Substitutions in a nanobody against ThiS

The target was the thiamine biosynthesis protein ThiS from Pseudomonadota: MITLTLNGEELQLEDNTNIVQLLQKLNLENKRLAVEINQQIVSRSDFNHHILQNQDKVEIVQAIGGGCNNQKY

The starting nanobody, numbered sequentially rather than by an antibody scheme, was: QVQLQESGGGLVQTGGSLRLSCKASGRTSSIQSVAWSRQAPGKQREFVASISWDGDNTYYSGSVKGRFTVSRDNAKETVYLQMNDLKPEDSAVYYCAALSTSGSGTLSRFPFYWGRGTQVTVSS

All structures and binding effects here were computed, and none was measured in an experiment.

The first design changed Ser50 to Tyr in CDR2 and Thr101 to His in CDR3. The starting nanobody had no reliable placement on ThiS, so neither old residue had assignable contacts. Predicted binding was weaker. The placement stayed uncertain, leaving no structural explanation.

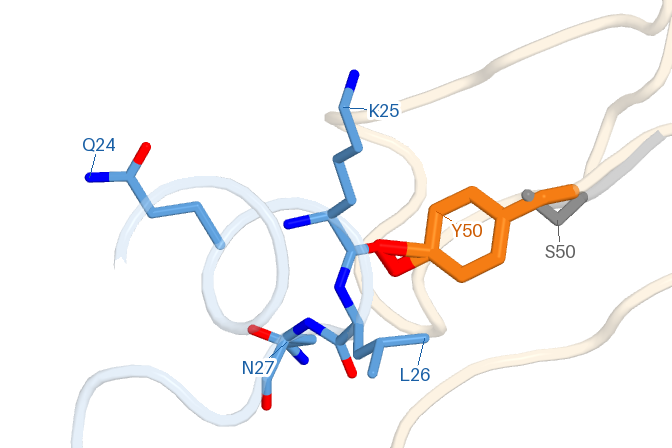
Ser50 to Tyr near target Gln24 to Asn27, with the old binder laid onto the new pose, the old side chain gray, the new one orange and target residues blue. These views use one predicted model apiece and draw its polar contacts as dashes; only those that persist from model to model count as bonds in the text.

Again from the start, with no contacts to go on, came Asn57 to Gly in CDR2 and Thr101 to Phe. This design ranked better and became the running best. The nanobody now had a defined position, with Phe101 against the target's Gln62 and Gly57 grazing its Asn27. The ring may have supplied useful packing, though either substitution could have contributed.

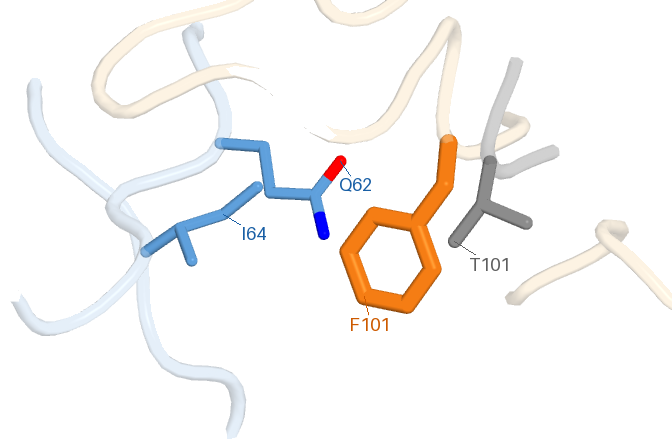
Thr101 to Phe beside target Gln62 and Ile64.

Next came Ser33 to Asp in CDR1 and Phe110 to His in CDR3. Ser33 had hydrogen-bonded to the backbone of target Leu26. Phe110 had rested on target Leu28, Ile60 and Val61, its backbone bonding to Asn7 and Ile60. Predicted affinity fell sharply, and no dependable complex emerged. Charged or polar groups may have been costly to bury beside those hydrophobic residues.

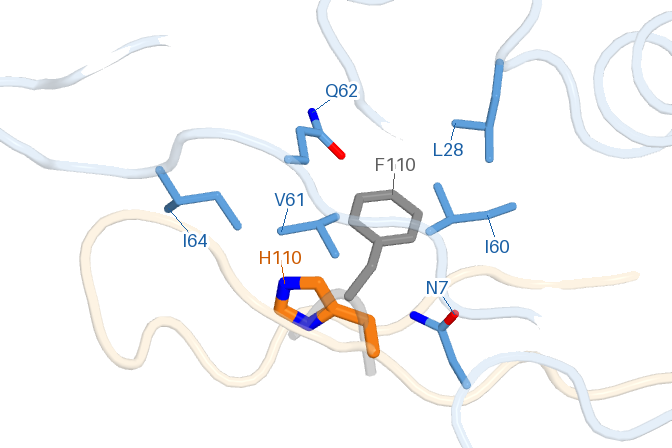
Phe110 to His near target Asn7, Leu28, Ile60 and Val61.

Another design combined Tyr59 to Ile in CDR2 with Leu107 to Met and Phe112 to Leu in CDR3. On the target, Tyr59 had touched Gln24 and Lys25, Leu107 had met Ala63, and Phe112 had covered Leu6 and Asn7. The calculation disfavored the combination. Its placement was unclear, although losing two aromatic surfaces was a plausible cause.

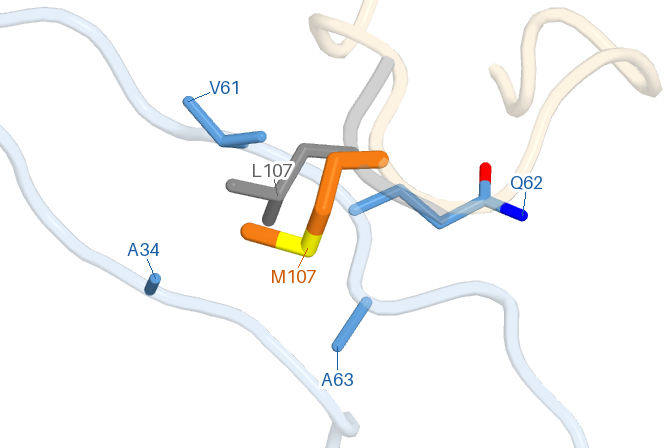
Leu107 to Met near target Ala34, Val61 and Ala63.

Tyr59 to His was then paired with Pro111 to Val in CDR3. The tyrosine had lain against target Gln24 and Lys25, while the proline had no lasting contact. The design ranked about the same and was not kept. His59 held both contacts, suggesting that another ring could serve, although the nanobody lost a backbone bond to target Gln12 and packing against Val61.

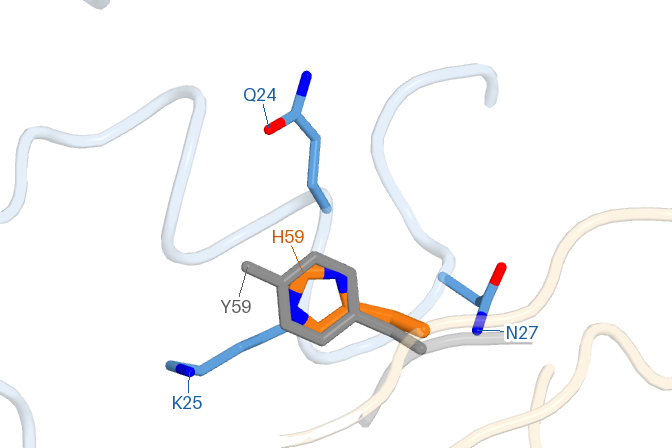
Tyr59 to His beside target Gln24, Lys25 and Asn27.

Ser50 to Ile came with Leu99 to Phe in CDR3. Ser50 had hydrogen-bonded to the target's Lys25 backbone and Asn27, and Leu99 had leaned on its Leu26. The pair came out behind in the prediction, with no settled binding geometry. Isoleucine lacked the serine hydroxyl, and either larger side chain might have crowded the site.

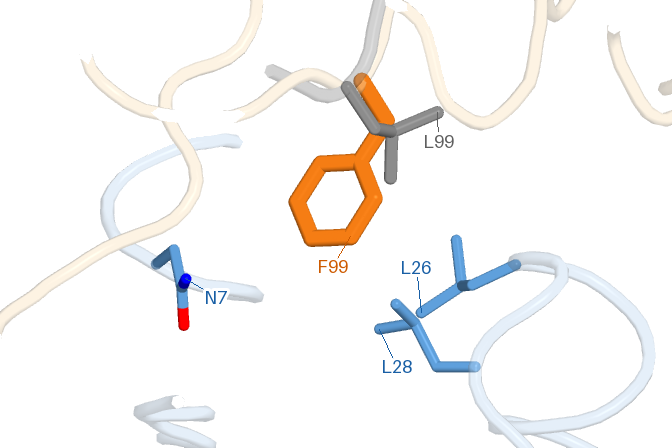
Leu99 to Phe near target Asn7, Leu26 and Leu28.

The next design changed Thr58 to Ile in CDR2, with Phe101 to Ile and Arg109 to Gly in CDR3. Thr58 had brushed target Asn27, and Phe101 had met target Gln62. Arg109 had formed salt bridges with target Glu36 and Glu59 and touched Val61. Predicted binding was weaker, and the complex was poorly defined. Removing the charge facing the glutamates probably hurt, but that substitution was never tested alone.

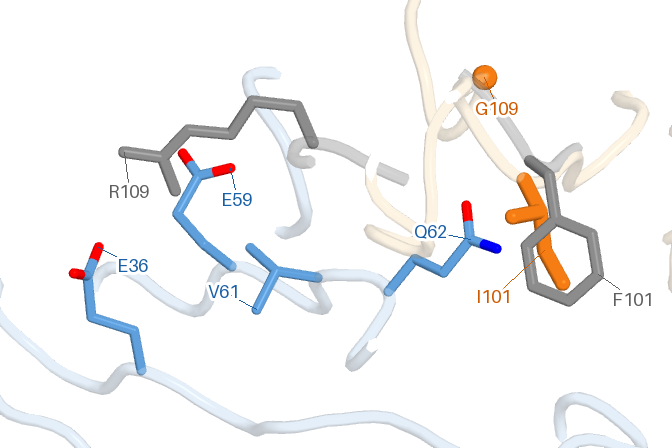
Arg109 to Gly and Phe101 to Ile, laid onto the earlier pose near target Glu36, Glu59, Val61 and Gln62.

Phe110 to Leu, by itself, replaced the ring lying on target Leu28, Ile60 and Val61. Predicted affinity was essentially unchanged, and the running best stood. Leucine packed only against Ile60 but retained the backbone bonds to target Asn7 and Ile60, suggesting that the ring was dispensable.

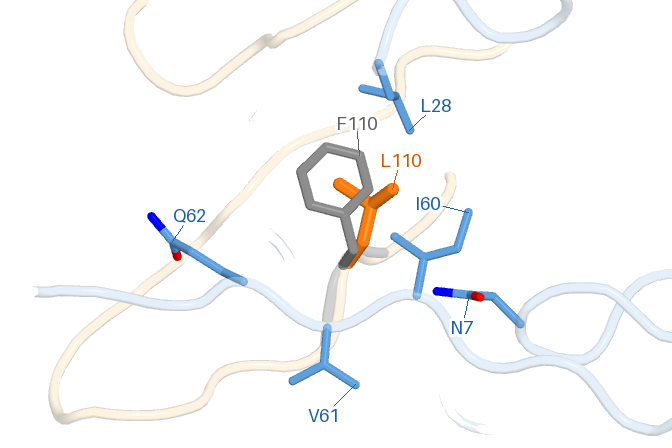
Phe110 to Leu near target Asn7, Leu28, Ile60 and Val61.

Ser50 to Trp, also alone, replaced the hydrogen-bonding partner of target Lys25 and Asn27. It ranked worse and could not be placed reliably. A bulky indole probably could not fit where the small hydroxyl had approached the target's backbone.

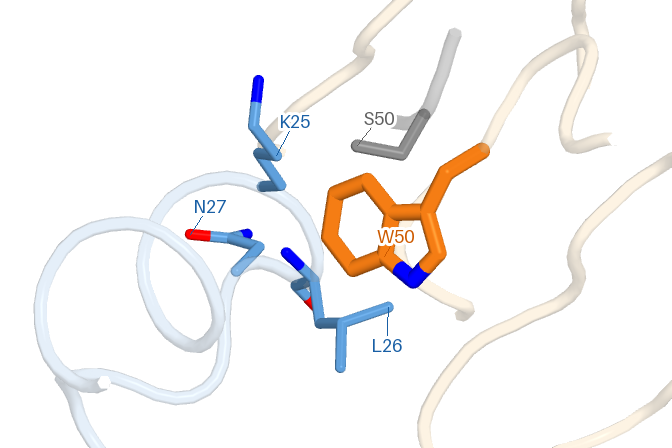
Ser50 to Trp beside target Lys25, Leu26 and Asn27.

Ser104 to Gly altered a CDR3 residue that only skimmed target Ile64. The prediction came out level, so serine stayed. Glycine made the same light contact, and although Arg109 lost its packing against target Val61, the serine side chain seemed to matter little.

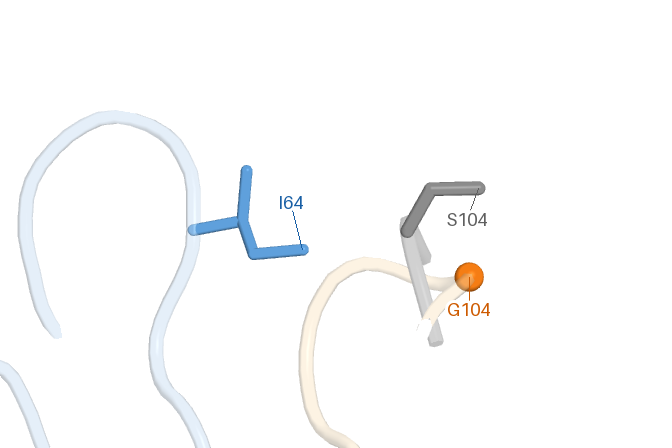
Ser104 to Gly beside target Ile64.

Ile51 to Val in CDR2 accompanied Leu107 to Ile. The old residues had grazed target Asn27 and rested on target Ala63, respectively. The ranking hardly moved, and neither was carried forward. Val51 still grazed Asn27, while Ile107 met target Val61 instead, so similar hydrophobic side chains appeared to be tolerated.

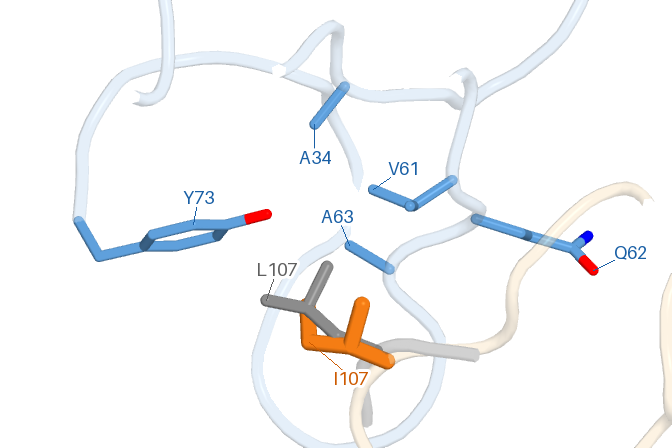
Leu107 to Ile near target Val61, Gln62 and Ala63.

Within CDR3, Leu99 to Gln was joined by Gly105 to Leu. Leu99 had pressed against target Leu26, and Gly105 had lightly touched target Ile64. Predicted binding was much weaker, without a trustworthy arrangement of the chains. Making a hydrophobic contact polar or adding bulk at a flexible glycine could each have been responsible.

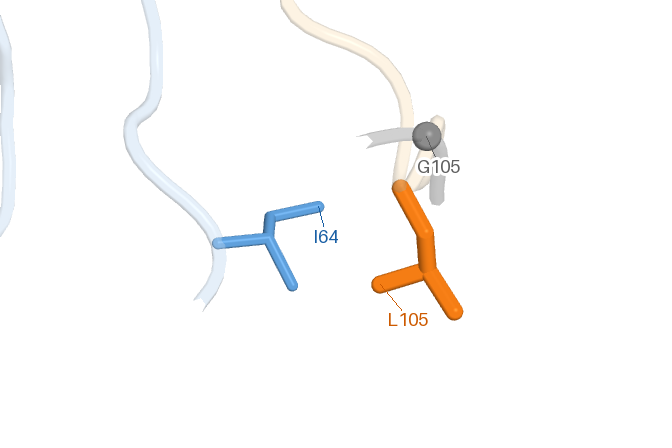
Gly105 to Leu, laid onto the earlier pose beside target Ile64.

Ser50 to Trp returned with Ile51 to Tyr and Phe110 to Trp. On the target, Ser50 had bonded to Lys25 and Asn27, Ile51 had brushed Asn27, and Phe110 had occupied the patch around Ile60. The design was disfavored by the calculation, its position unresolved. Since Trp50 had already ranked worse alone, this said little about the other two.

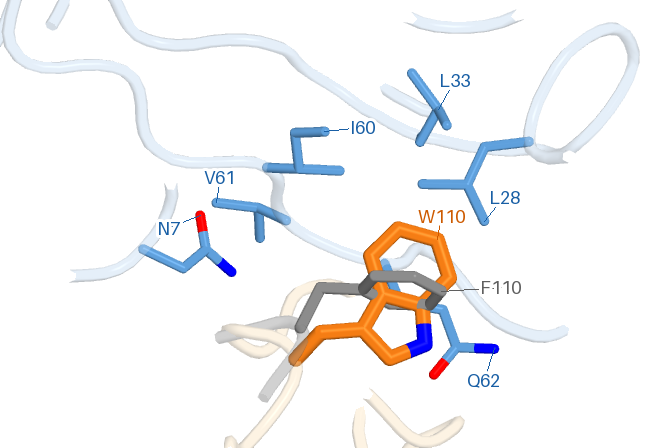
Phe110 to Trp near target Leu28, Leu33, Ile60 and Val61.

Gly57 to Met and Tyr59 to Asp followed. Gly57 had sat at the edge of target Asn27, and Tyr59 against target Gln24 and Lys25. Predicted affinity fell, and no contacts could be assigned. Aspartate might have seemed a partner for the lysine, but losing the ring or the glycine's flexibility may have mattered more.

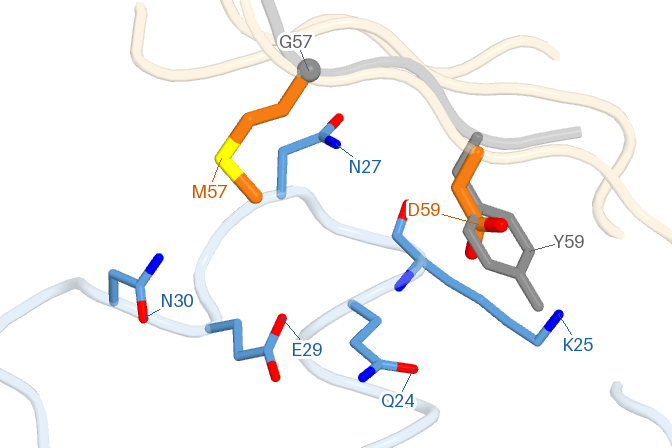
Tyr59 to Asp and Gly57 to Met near target Gln24, Lys25, Asn27 and Glu29.

Ser50 to Leu was combined with Gly103 to His and Thr106 to Asn in CDR3. Ser50 had bonded to target Lys25 and Asn27, Gly103 had skimmed target Gln62 and Ile64, and Thr106 had shared a backbone hydrogen bond with Ile64. The design ranked worse and lacked a clear placement. Every larger residue tried at position 50 had been in a disfavored design, consistent with a tight polar site.

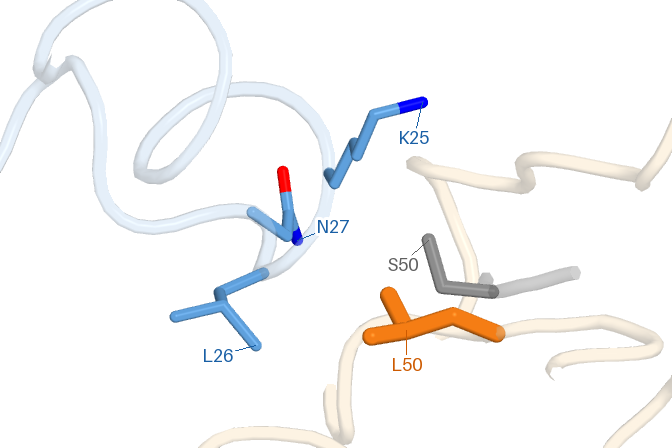
Ser50 to Leu beside target Lys25, Leu26 and Asn27.

Thr106 to Arg changed only the residue whose backbone had paired with target Ile64. Predicted binding was stronger, and this became the running best. Arg106 traded that bond for a salt bridge with target Glu59. The added charge pairing apparently outweighed the loss of packing by Leu107 on target Ala63, and by Arg109 and Phe110 on target Val61.

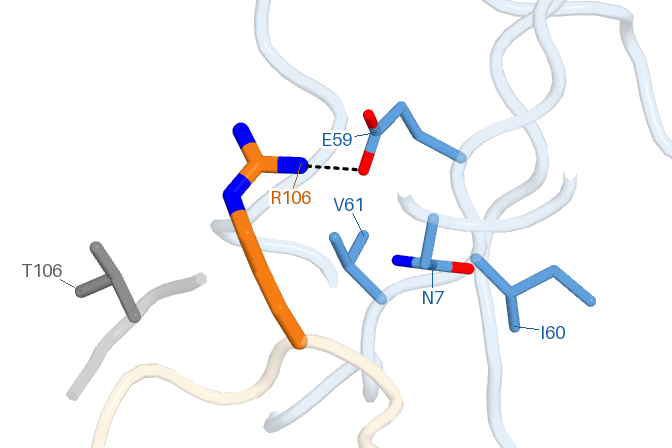
Thr106 to Arg near target Glu59, Ile60 and Val61, with the old binder laid onto the new pose.

Onto that design went Ser33 to Ala, Phe110 to Leu and Pro111 to Thr. Ser33 had bonded to the backbone of target Leu26, while neither Phe110 nor Pro111 held a persistent contact in this background. The design came out far ahead in the prediction, and all three were kept.

Ala33 just grazed target Leu26 and Asn27, and Thr111 had no regular partner. Leu110 nestled against target Leu28 and Ile60, with backbone bonds to Asn7 and Ile60. Elsewhere, Asp54 gained a salt bridge with target Lys31, Arg106 a backbone bond with target Ile64, and Arg109 packing against target Val61. The loops may have seated better together, but no single substitution could be credited, and Leu110 alone had earlier been neutral.

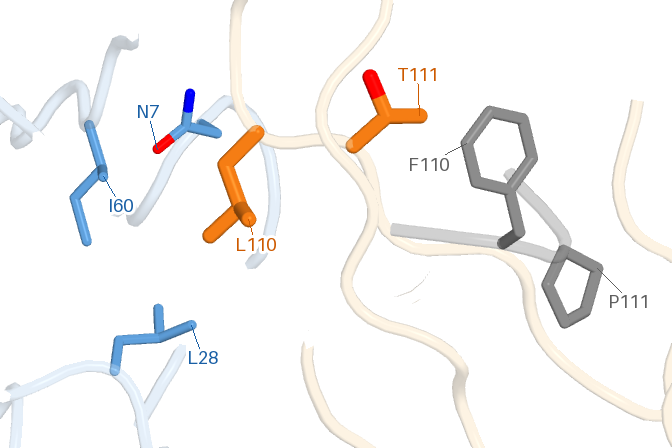
Phe110 to Leu and Pro111 to Thr near target Asn7, Leu28 and Ile60, with the old binder laid onto the new pose.

Ala33 to Ile was then paired with Thr58 to Asn. Both old residues had lightly touched target Asn27, and Ala33 also Leu26. Predicted affinity fell steeply, and the placement became uncertain. Together with the Asp33 result, this suggested little room at position 33, although neither substitution there was isolated.

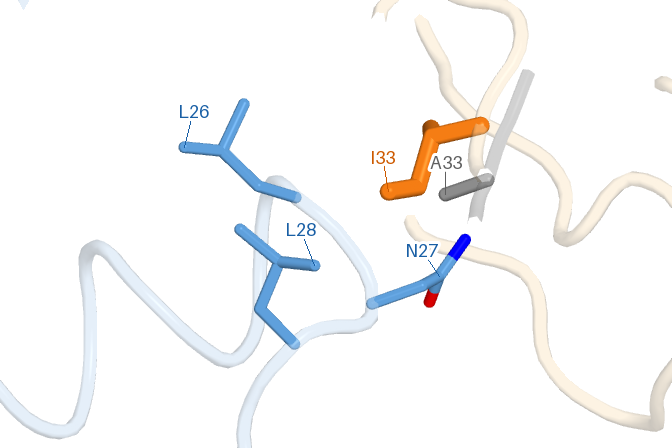
Ala33 to Ile beside target Leu26, Asn27 and Leu28.

Ser29 to Phe in CDR1 came with Leu107 to Asp. Ser29 had no consistent contact, and Leu107 had rested on target Ala63. The calculation favored the pair, making it the running best. Neither new residue engaged the target steadily, and Arg106 lost its backbone bond to target Ile64, so the contacts did not explain the gain.

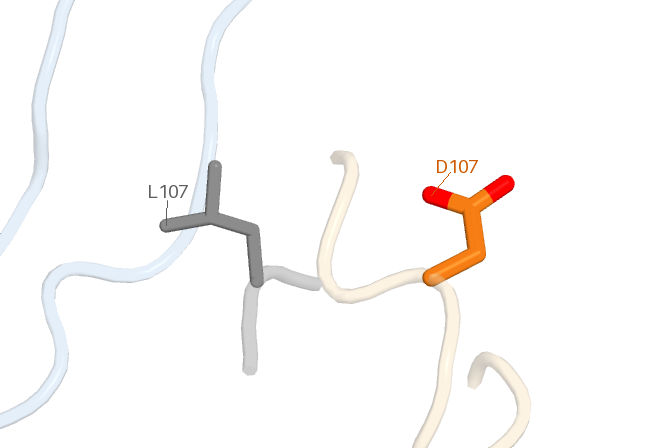
Leu107 to Asp, with the old binder laid onto the new pose and no target residue close enough to draw.

That design was the best overall and ranked far better than the start. It carried Phe29, Ala33, Gly57, Phe101, Arg106, Asp107, Leu110 and Thr111: QVQLQESGGGLVQTGGSLRLSCKASGRTFSIQAVAWSRQAPGKQREFVASISWDGDGTYYSGSVKGRFTVSRDNAKETVYLQMNDLKPEDSAVYYCAALSFSGSGRDSRLTFYWGRGTQVTVSS

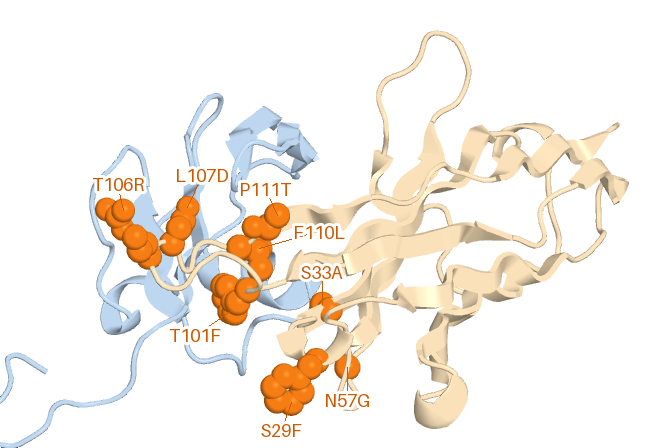
The whole final complex, with ThiS pale blue, the nanobody pale orange and side chains that differed from the start as orange spheres.

The predictions favored a binder whose CDR3 ran along the target strand from Glu59 to Gln62, held by backbone bonds from Ser108 and Leu110. Around it they favored hydrophobic side chains: Phe101 on target Ile60 to Gln62, Leu110 on target Leu28 and Ile60, Leu99 on target Leu26, and Phe112 on target Leu6 and Glu9. Arginines at 106 and 109 appeared to suit the acidic patch of target Glu36 and Glu59, while Asp54 paired with target Lys31. From the framework, Arg45 and Trp114 engaged target Glu9, and Gln44 bonded to target Gln12.

Facing the target's Gln24 to Asn27, the predictions favored a small hydrogen-bonding serine at binder position 50, a small residue at 33 and a ring at 59. The clearest thing to avoid was bulk at 50. Less certainly, because the substitutions came in groups, the predictions also disfavored larger residues at 33, polar residues at 99 or 110, and loss of the positive charge at 109.